# Binding a greasy helical patch fringed with charge

The target is a HIT family protein from an Ignavibacteria bacterium. The binder is a 64-residue minibinder whose helix 1 and helix 2 both lie against it. The chemical problem is a mixed one: the site has a hydrophobic centre, but acidic and basic residues crowd its edges. A binder has to bury greasy side chains in the middle while matching charges, sign by sign, around the rim.

Everything described here, structures and outcomes alike, was computed by a model, and nothing was measured at the bench.

Target sequence: MSAKEKNFCGICESIELIGKNKHRFFVAELETGYIILGDRQYFRGYTVFLCKKHVTELHLLEKNFREKYFKELCFVSEAVYNCFLPHKLNYEILGNIYPHLHCHIFPRYPDDPGFKDPVWFKVSELAKSDKHIPGEDELQFLKNILLTELEKTKGIYIVNKVRF

Starting binder sequence: MDKEVRERFKKLEKLLLKLIKKAASSDDDPEGKSSFSRRYRRIAERMFERNGLDFKEAIKEAMK

In silico complex, binder last:
């Protein structure tokens, strides 16, 4: 992968910020990926699992790494579910804008407007507003509770974690 | 319980109190604020229970 192509990747840029301890939404690093909170918390507990490898598709990952990535995604899902108490989790591996592999995890609650609709129309609308960007106290609260559940998840190995 | 986790929950008590006070002082949409505050309260109560801690006692201590 050329340096120019890496510079056009927002996921690689997020990973670089995490390495510099400058990513505001970073929660924890696992062996295959990074856990960050979404920058809008309309869907409370919205979390993203970034893949460490800059590949566009699941089948392009080396087999052992791919299996571990999914195992770790399940650990993240358990923590998000136990932490945020959703009725349902929605998983999205899309990537039309940033093809670098990453999975969105959206907690869904039946009393939210548009609960039965897919999240992406609402996500696009939310990106145009600051209303649901968490303040520092809220962000610290969300990071702490998610990190606590991650640490309780059996089988997980946390390489690095946010400091408070 | 692990010392690090216990210290984390002491910080969570303070943060939760700040968030509850902020929501209570707003004169905005009561349904949105009420739903928001209830969800965070329930999340915190669940987290204290899962860690063997008494949420009501923890809030009482944090208010001193």
């Amino acid at each position: 992968m050329s340096a120019k192509e890496k510079n056009f990747c927002g996921i690689c840029e997020s990973i670089e910020l995490i390495g510099k301890n400058k990513h505001r939404f970073f929660v924890a690093e696992l062996e295959t990926g990074y856990i960050i909170l979404g920058d809008r918390q309309y869907f409370r507990g919205y979390t993203v699992f970034l893949c460490k490898k800059h590949v566009t598709e699941l089948h392009l990952l080396e087999k052992n790494f791919r299996e571990k990535y999914f195992k770790e995604l399940c650990f993240v899902s358990e923590a998000v579910y136990n932490c945020f108490l959703p009725h349902k989790l929605n998983y999205e591996i899309l990537g039309n804008i940033y093809p670098h592999l990453h999975c969105h995890i959206f907690p869904r609650y039946p009393d939210d407007p548009g609960f039965k609709d897919p999240v992406w129309f609402k996500v696009s609308e939310l990106a145009k507003s600051d209303k649901h960007i968490p303040g520092e106290d809220e962000l610290q609260f969300l990071k702490n509770i998610l990190l606590t559940e991650l640490e309780k998840t059996k089988g997980i190995y946390i390489v690095n974690k946010v400091r408070f | 319980m692990d010392k690090e986790v216990r210290e984390r929950f002491k910080k969570l008590e303070k943060l939760l109190l700040k968030l509850i006070k902020k929501a209570a002082s707003s004169d905005d949409d009561p349904e949105g604020k009420s739903s928001f505050s209830r969800r965070y309260r329930r999340i915190a109560e669940r987290m204290f229970e899962r860690n063997g801690l008494d949420f009501k006692e923890a809030i009482k201590e944090a208010m001193k």

On the target, F84, F141, L142 and I145 supply most of the greasy surface. D137, E138, E149 and E151 are the acids around it, and R44, K131, K152 and K161 the bases. In the starting model, the binder's L12, L15, L16 and L19 lined helix 1 against F141, while Y40, I43 and M47 came in from helix 2. Binder residues R8, K18, R39 and R50 paired with target acids.

## Helix 1 between E151 and F141

Round 1 made one substitution, R8->H. If we introduce it, what we see is looser predicted binding than the parent, so the parent stayed. The parent's R8 packed on the target's N144 and L147, hydrogen-bonded to T148 and formed a salt bridge with E151, with K161 close by. The model gave no reliable placement for H8. Histidine is smaller and usually uncharged near neutral pH, so it probably answers E151 less well.

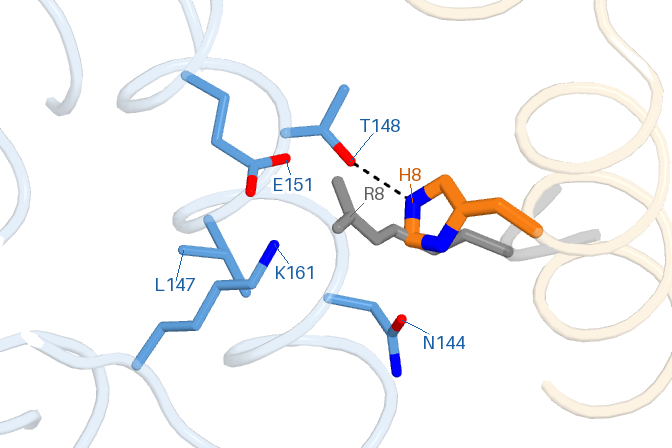
Close-up of R8->H near target residues N144, L147, T148, E151 and K161, with the old side chain in gray, the new one in orange and the target's residues in blue. Dashes in these pictures mark polar contacts in a single prediction; a bond that most other predictions lack is treated as absent in the text.

Round 2 tested L12->I. I'd call it a predicted winner for binding the target, by a plain margin, and it was carried into the new parent. L12 had packed on F141, N144 and I145, and I12 packed on the same three. The only listed change was at a distance, where R50 no longer packed on E149. The contacts don't explain the gain.

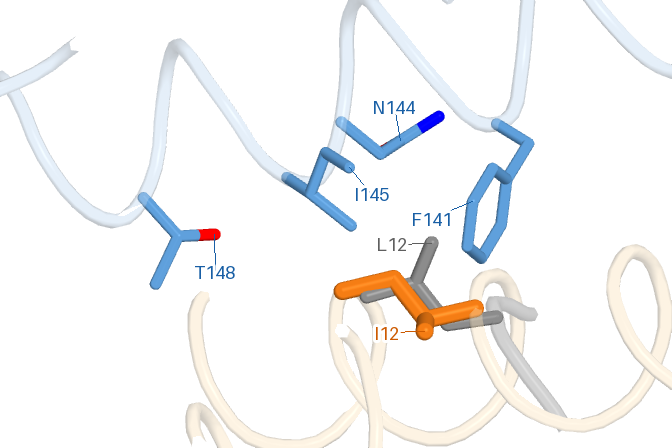
Close-up of L12->I beside target residues F141, N144 and I145.

Round 3 returned to position 8 with R8->L. With the parent as the baseline, it lowered predicted affinity by a large margin and was dropped. Again the modelled pose was too uncertain to read contacts for the new side chain. Leucine carries no charge and cannot hydrogen-bond through its side chain, so it likely left both E151 and T148 unanswered.

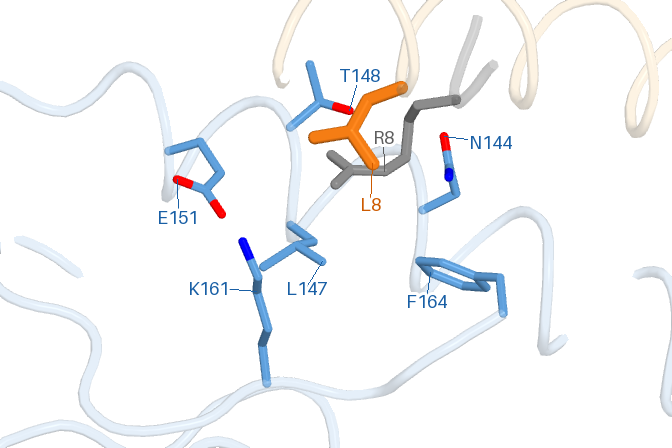
Close-up of R8->L near target residues N144, L147, T148 and E151.

Round 4 combined R8->Q, I12->Y and Y40->V. Swapping in all three left a much weaker predicted binder, and the parent was kept. In the parent, R8 held E151, I12 sat against F141, N144 and I145, and Y40 hydrogen-bonded to R44 and E138 while packing on F141 and L142. No trustworthy pose came back for the variant. All three contact points changed at once, so the loss can't be assigned to any one of them.

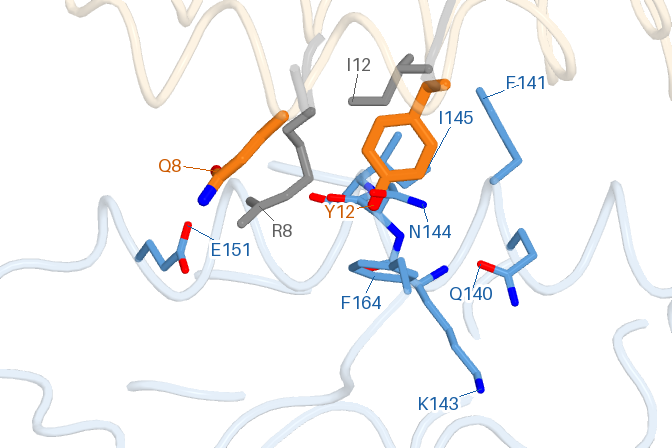
Close-up of R8->Q and I12->Y, laid onto the earlier design's pose, near target residues F141, N144, I145 and E151.

Round 5 was R8->K. Tried against the parent, it made predicted binding drop, and the parent stood. This time the contacts could be read: K8 kept the salt bridge with E151 and packed on T148, but the hydrogen bond to T148 and the packing on N144 and L147 were gone. The binder's E4 also lost its salt bridge with K161. Positive charge alone seems not to be enough here; arginine's larger, flatter head group probably matters too.

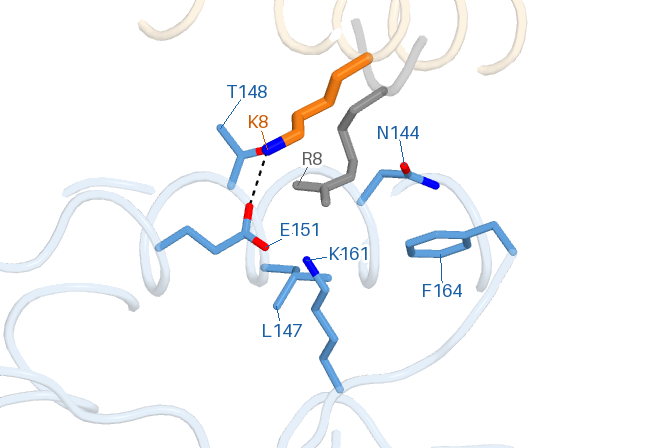
Close-up of R8->K near target residues N144, L147, T148, E151 and K161.

## L15 and its neighbours across both helices

Round 6 tested L15->V. If we introduce it, what we see is looser predicted binding, and the parent remained. L15 had packed on D137, Q140 and F141, whereas V15 reached only D137. Elsewhere, R39 gained a side-chain hydrogen bond to the backbone of Y42 but gave up Y109 and its salt bridge with D111. The shorter valine probably fills the space by F141 less well.

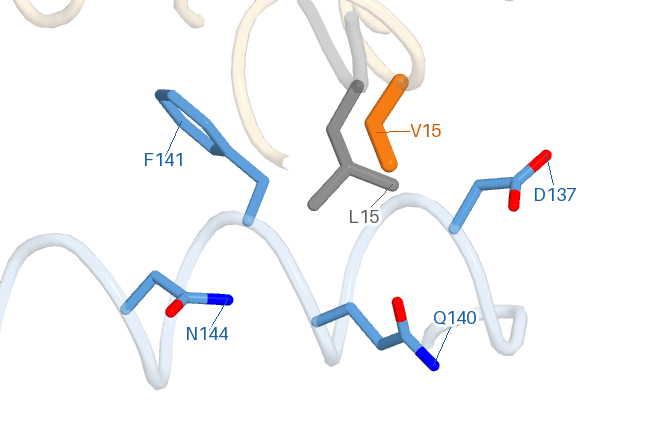
Close-up of L15->V beside target residues D137, Q140 and F141.

Round 7 combined R8->E, L15->V and R39->Y. I'd call the set a clear predicted loser for binding the target, and none of it was kept. The parent's R39 packed on Y109 and made salt bridges with D111 and D112. The variant's pose was too uncertain to show what replaced those contacts. L15->V was already predicted to weaken binding alone, and E8 would put a negative charge near E151, but the three effects can't be separated.

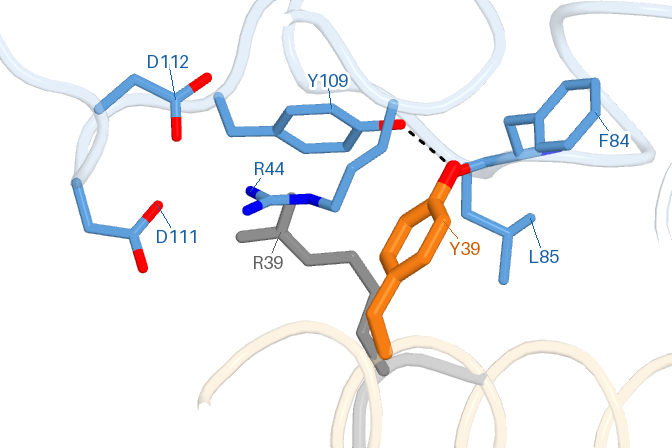
Close-up of R39->Y near target residues R44, Y109, D111 and D112.

Round 8 combined E4->R, L15->R and M47->V. With the parent as the baseline, the trio lowered predicted affinity by a wide margin, and the parent stayed. E4 had formed a salt bridge with K161, L15 had packed on F141, and M47 had packed on I145 and T148. The model settled on no dependable pose. One plausible cost is R4, which would face K161 with the same charge, though nothing here isolates it.

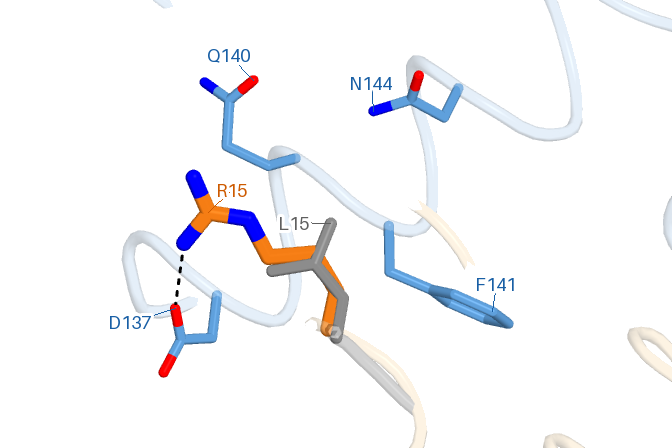
Close-up of L15->R beside target residues D137, Q140 and F141.

Round 9 combined K18->H, R39->Y and I43->Q. Swapping them in left a far weaker predicted binder, so the parent was retained. H18 exchanged a salt bridge with D137 for a hydrogen bond. Y39 packed on Y109 and R44 and hydrogen-bonded to R44, but lost D111 and D112. Q43 still packed on F84 and gained a side-chain hydrogen bond to its backbone. Polar glutamine on a greasy surface is one possible cost, but the combination hides which change mattered.

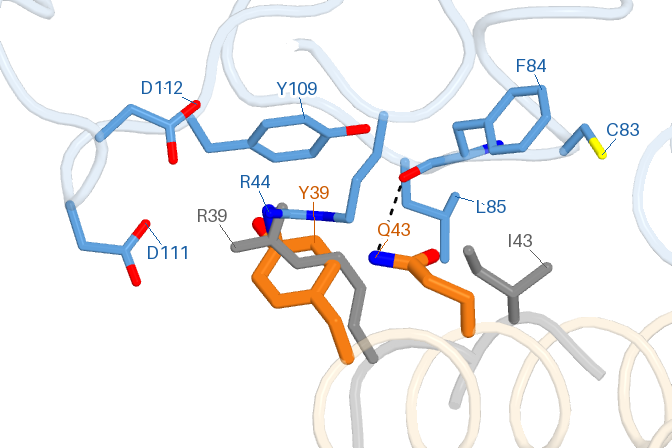
Close-up of R39->Y and I43->Q near target residues R44, F84, Y109, D111 and D112.

Round 10 combined L15->H, K18->E and Y40->R. Tried together, they made predicted binding fall a long way, and the parent was kept. They replaced the leucine on F141, the lysine paired with D137, and the tyrosine that touched R44, E138, F141 and L142. The new contacts couldn't be placed with confidence. E18 would set like charge against D137, and R40 would do the same near R44, but neither was tested alone.

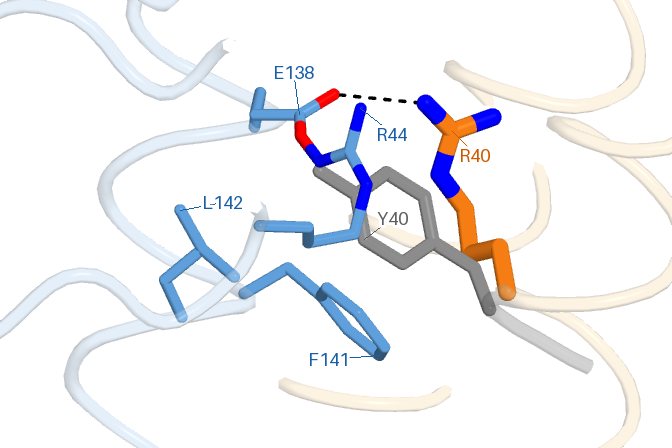
Close-up of Y40->R near target residues R44, E138, F141 and L142.

## Positions 19 and 50 at the acidic edge

Round 11 tested L19->V. If we introduce it, what we see is steady predicted binding, roughly level with the parent, which stayed in place. L19 had packed on D137, E138 and F141; V19 kept the first two and lost F141. Valine is shorter but still hydrophobic, which may be why the change cost so little.

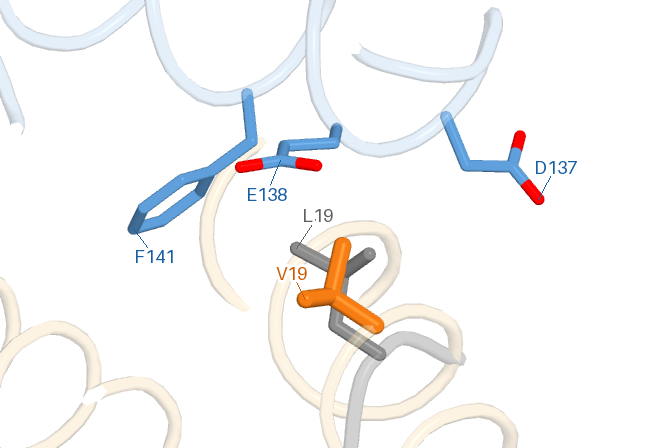
Close-up of L19->V beside target residues D137, E138 and F141.

Round 12 tested R50->H. I'd call it neutral for predicted binding to the target, and the parent was unchanged. R50 had formed a salt bridge with E149 and a hydrogen bond from its own backbone to K152, whose like charge lay close by. H50 made only a marginal contact with K152. Perhaps the attraction to E149 had been partly offset by repulsion from K152.

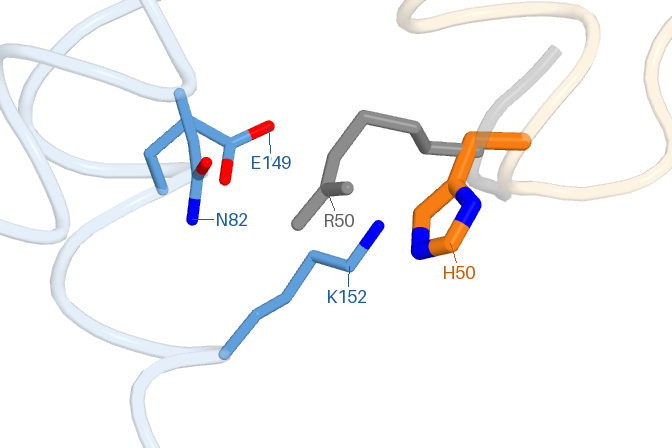
Close-up of R50->H near target residues N82, E149 and K152.

## Helix 2 over F84 and F141, with L19 opposite

Round 13 tested R39->H. With the parent as the baseline, it raised predicted affinity by a large margin and became part of the new parent. The salt bridges with D111 and D112 disappeared. H39 still packed on Y109, and its side chain now hydrogen-bonded to the backbone of F84. That new bond, made by a ring that can also stack on an aromatic neighbour, may be worth more than the lost charge pairs.

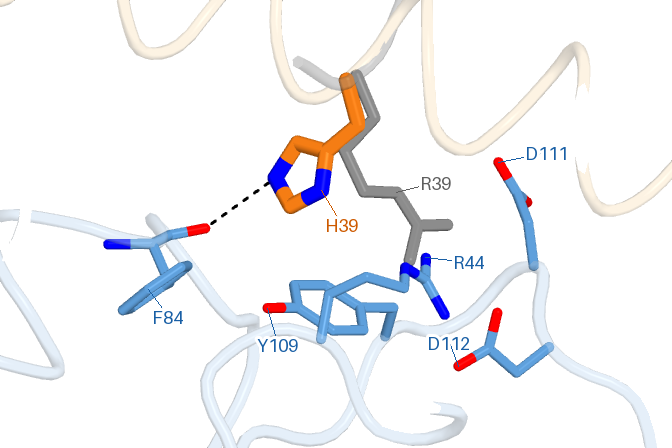
Close-up of R39->H near target residues F84, Y109, D111 and D112.

Round 14 tested I43->R. Swapping it in left a much weaker predicted binder, so the parent held. I43 had packed on C83, F84 and I145. R43 packed on F84 and L85 and hydrogen-bonded to the backbone of F84, while H39 lost its own bond there. A charged side chain is probably a poor replacement for a greasy one on this surface.

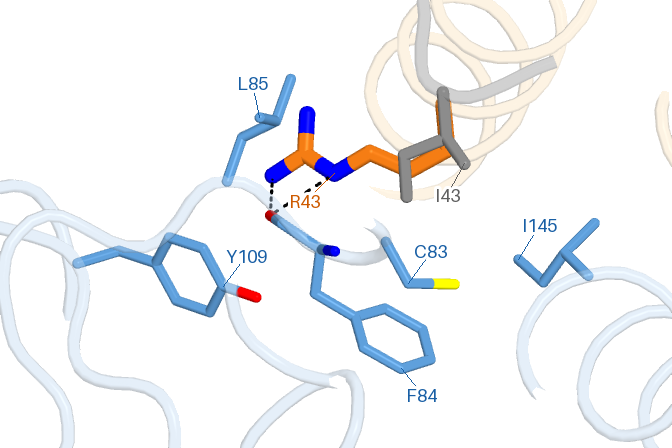
Close-up of I43->R near target residues C83, F84, L85 and I145.

Round 15 tested A44->L. Tried on the parent, it made predicted binding drop sharply, and it was not kept. Both A44 and L44 packed on F141, so the direct contact looked the same. Nearby, Y40 stopped packing on R44, and F36 picked up E138. The larger leucine may crowd the helix against the target, though the contacts only hint at that.

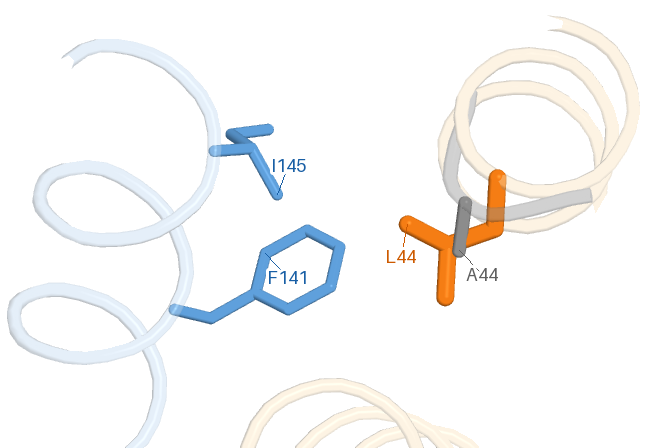
Close-up of A44->L beside target residues F141 and I145.

Round 16 came back to position 19 with L19->Q. If we introduce it, what we see is much looser predicted binding, and the parent stayed. Q19 only grazed D137 and E138 and no longer met F141; Y40 also lost its packing on R44. Valine had given up F141 too, at little predicted cost, so glutamine's polarity is the likelier problem.

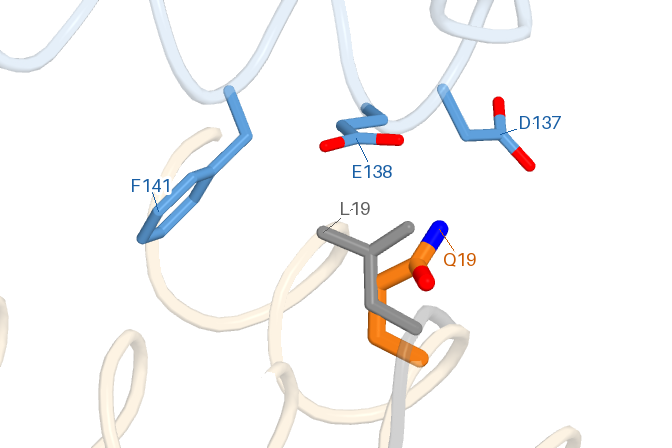
Close-up of L19->Q beside target residues D137, E138 and F141.

Round 17 tested I43->V. I'd call it neutral for predicted binding to the target, and the parent was left as it was. V43 packed on C83, F84 and I145, just as I43 had. The two side chains are both hydrophobic and close in size, which fits the flat result.

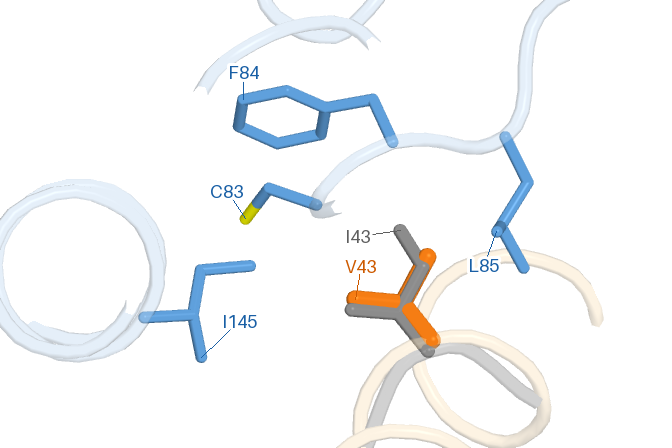
Close-up of I43->V near target residues C83, F84 and I145.

## The charged rim

Round 18 combined K18->R, G32->E and R50->K. With the parent as the baseline, the trio raised predicted affinity by a plain margin, and all three substitutions were carried forward. R18 kept the packing and salt bridge with D137, and K50 kept the salt bridge with E149. G32 had made no steady contact, whereas E32 packed on H132 and hydrogen-bonded to it. Nearby, D28 now packed on K131 and D29 formed a salt bridge with it. The new contacts all lie at the E32 end, which may be where the gain arose, but no variant separated the three.

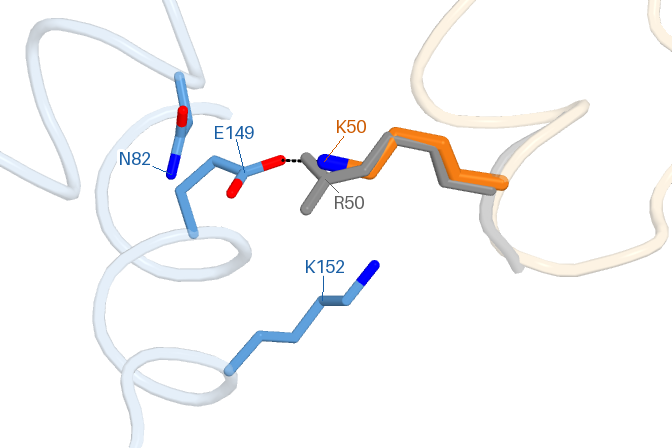
Close-up of R50->K near target residues N82, E149 and K152.

## The final interface

The best design of the run was the product of round 18. It carries L12->I, K18->R, G32->E, R39->H and R50->K, and is predicted to bind far better than the starting design.

Final binder sequence: MDKEVRERFKKIEKLLLRLIKKAASSDDDPEEKSSFSRHYRRIAERMFEKNGLDFKEAIKEAMK

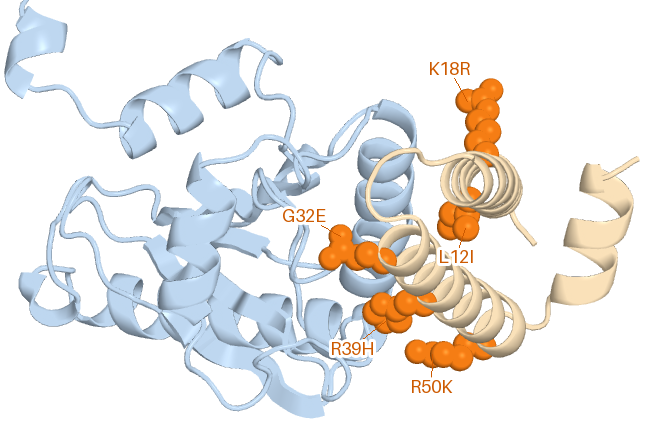
The whole final complex, with the target in pale blue, the binder in pale orange and the side chains that differ from the start shown as orange spheres.

## What this target wants from a binder

The predictions favor a greasy core that is shaped closely to F141, I145 and F84. Position 12 did best as isoleucine. Position 15 favors leucine, since valine alone was predicted to be weaker. Position 19 accepts leucine or valine but not glutamine, and position 43 accepts isoleucine or valine but not arginine. Position 44 should stay small, as leucine there carried a large predicted cost.

Around that core, the predictions favor side chains chosen for shape as well as charge. Position 8 wants arginine facing E151 and T148; histidine, leucine and even lysine all fell short. Position 39 favors histidine, which reaches the backbone of F84 and packs on Y109. Position 50 looks forgiving, since histidine held level and lysine was part of an improved set.

Other lessons are less certain because the changes came in groups. A basic residue at position 18 suits D137, and glutamate at position 32 appears to suit the corner formed by H132 and K131. Keeping Y40, E4 and M47 is the cautious choice, because they were replaced only in combinations that failed in the model. Above all, the predictions advise against placing polar or charged groups on the greasy centre, or like charges against the rim.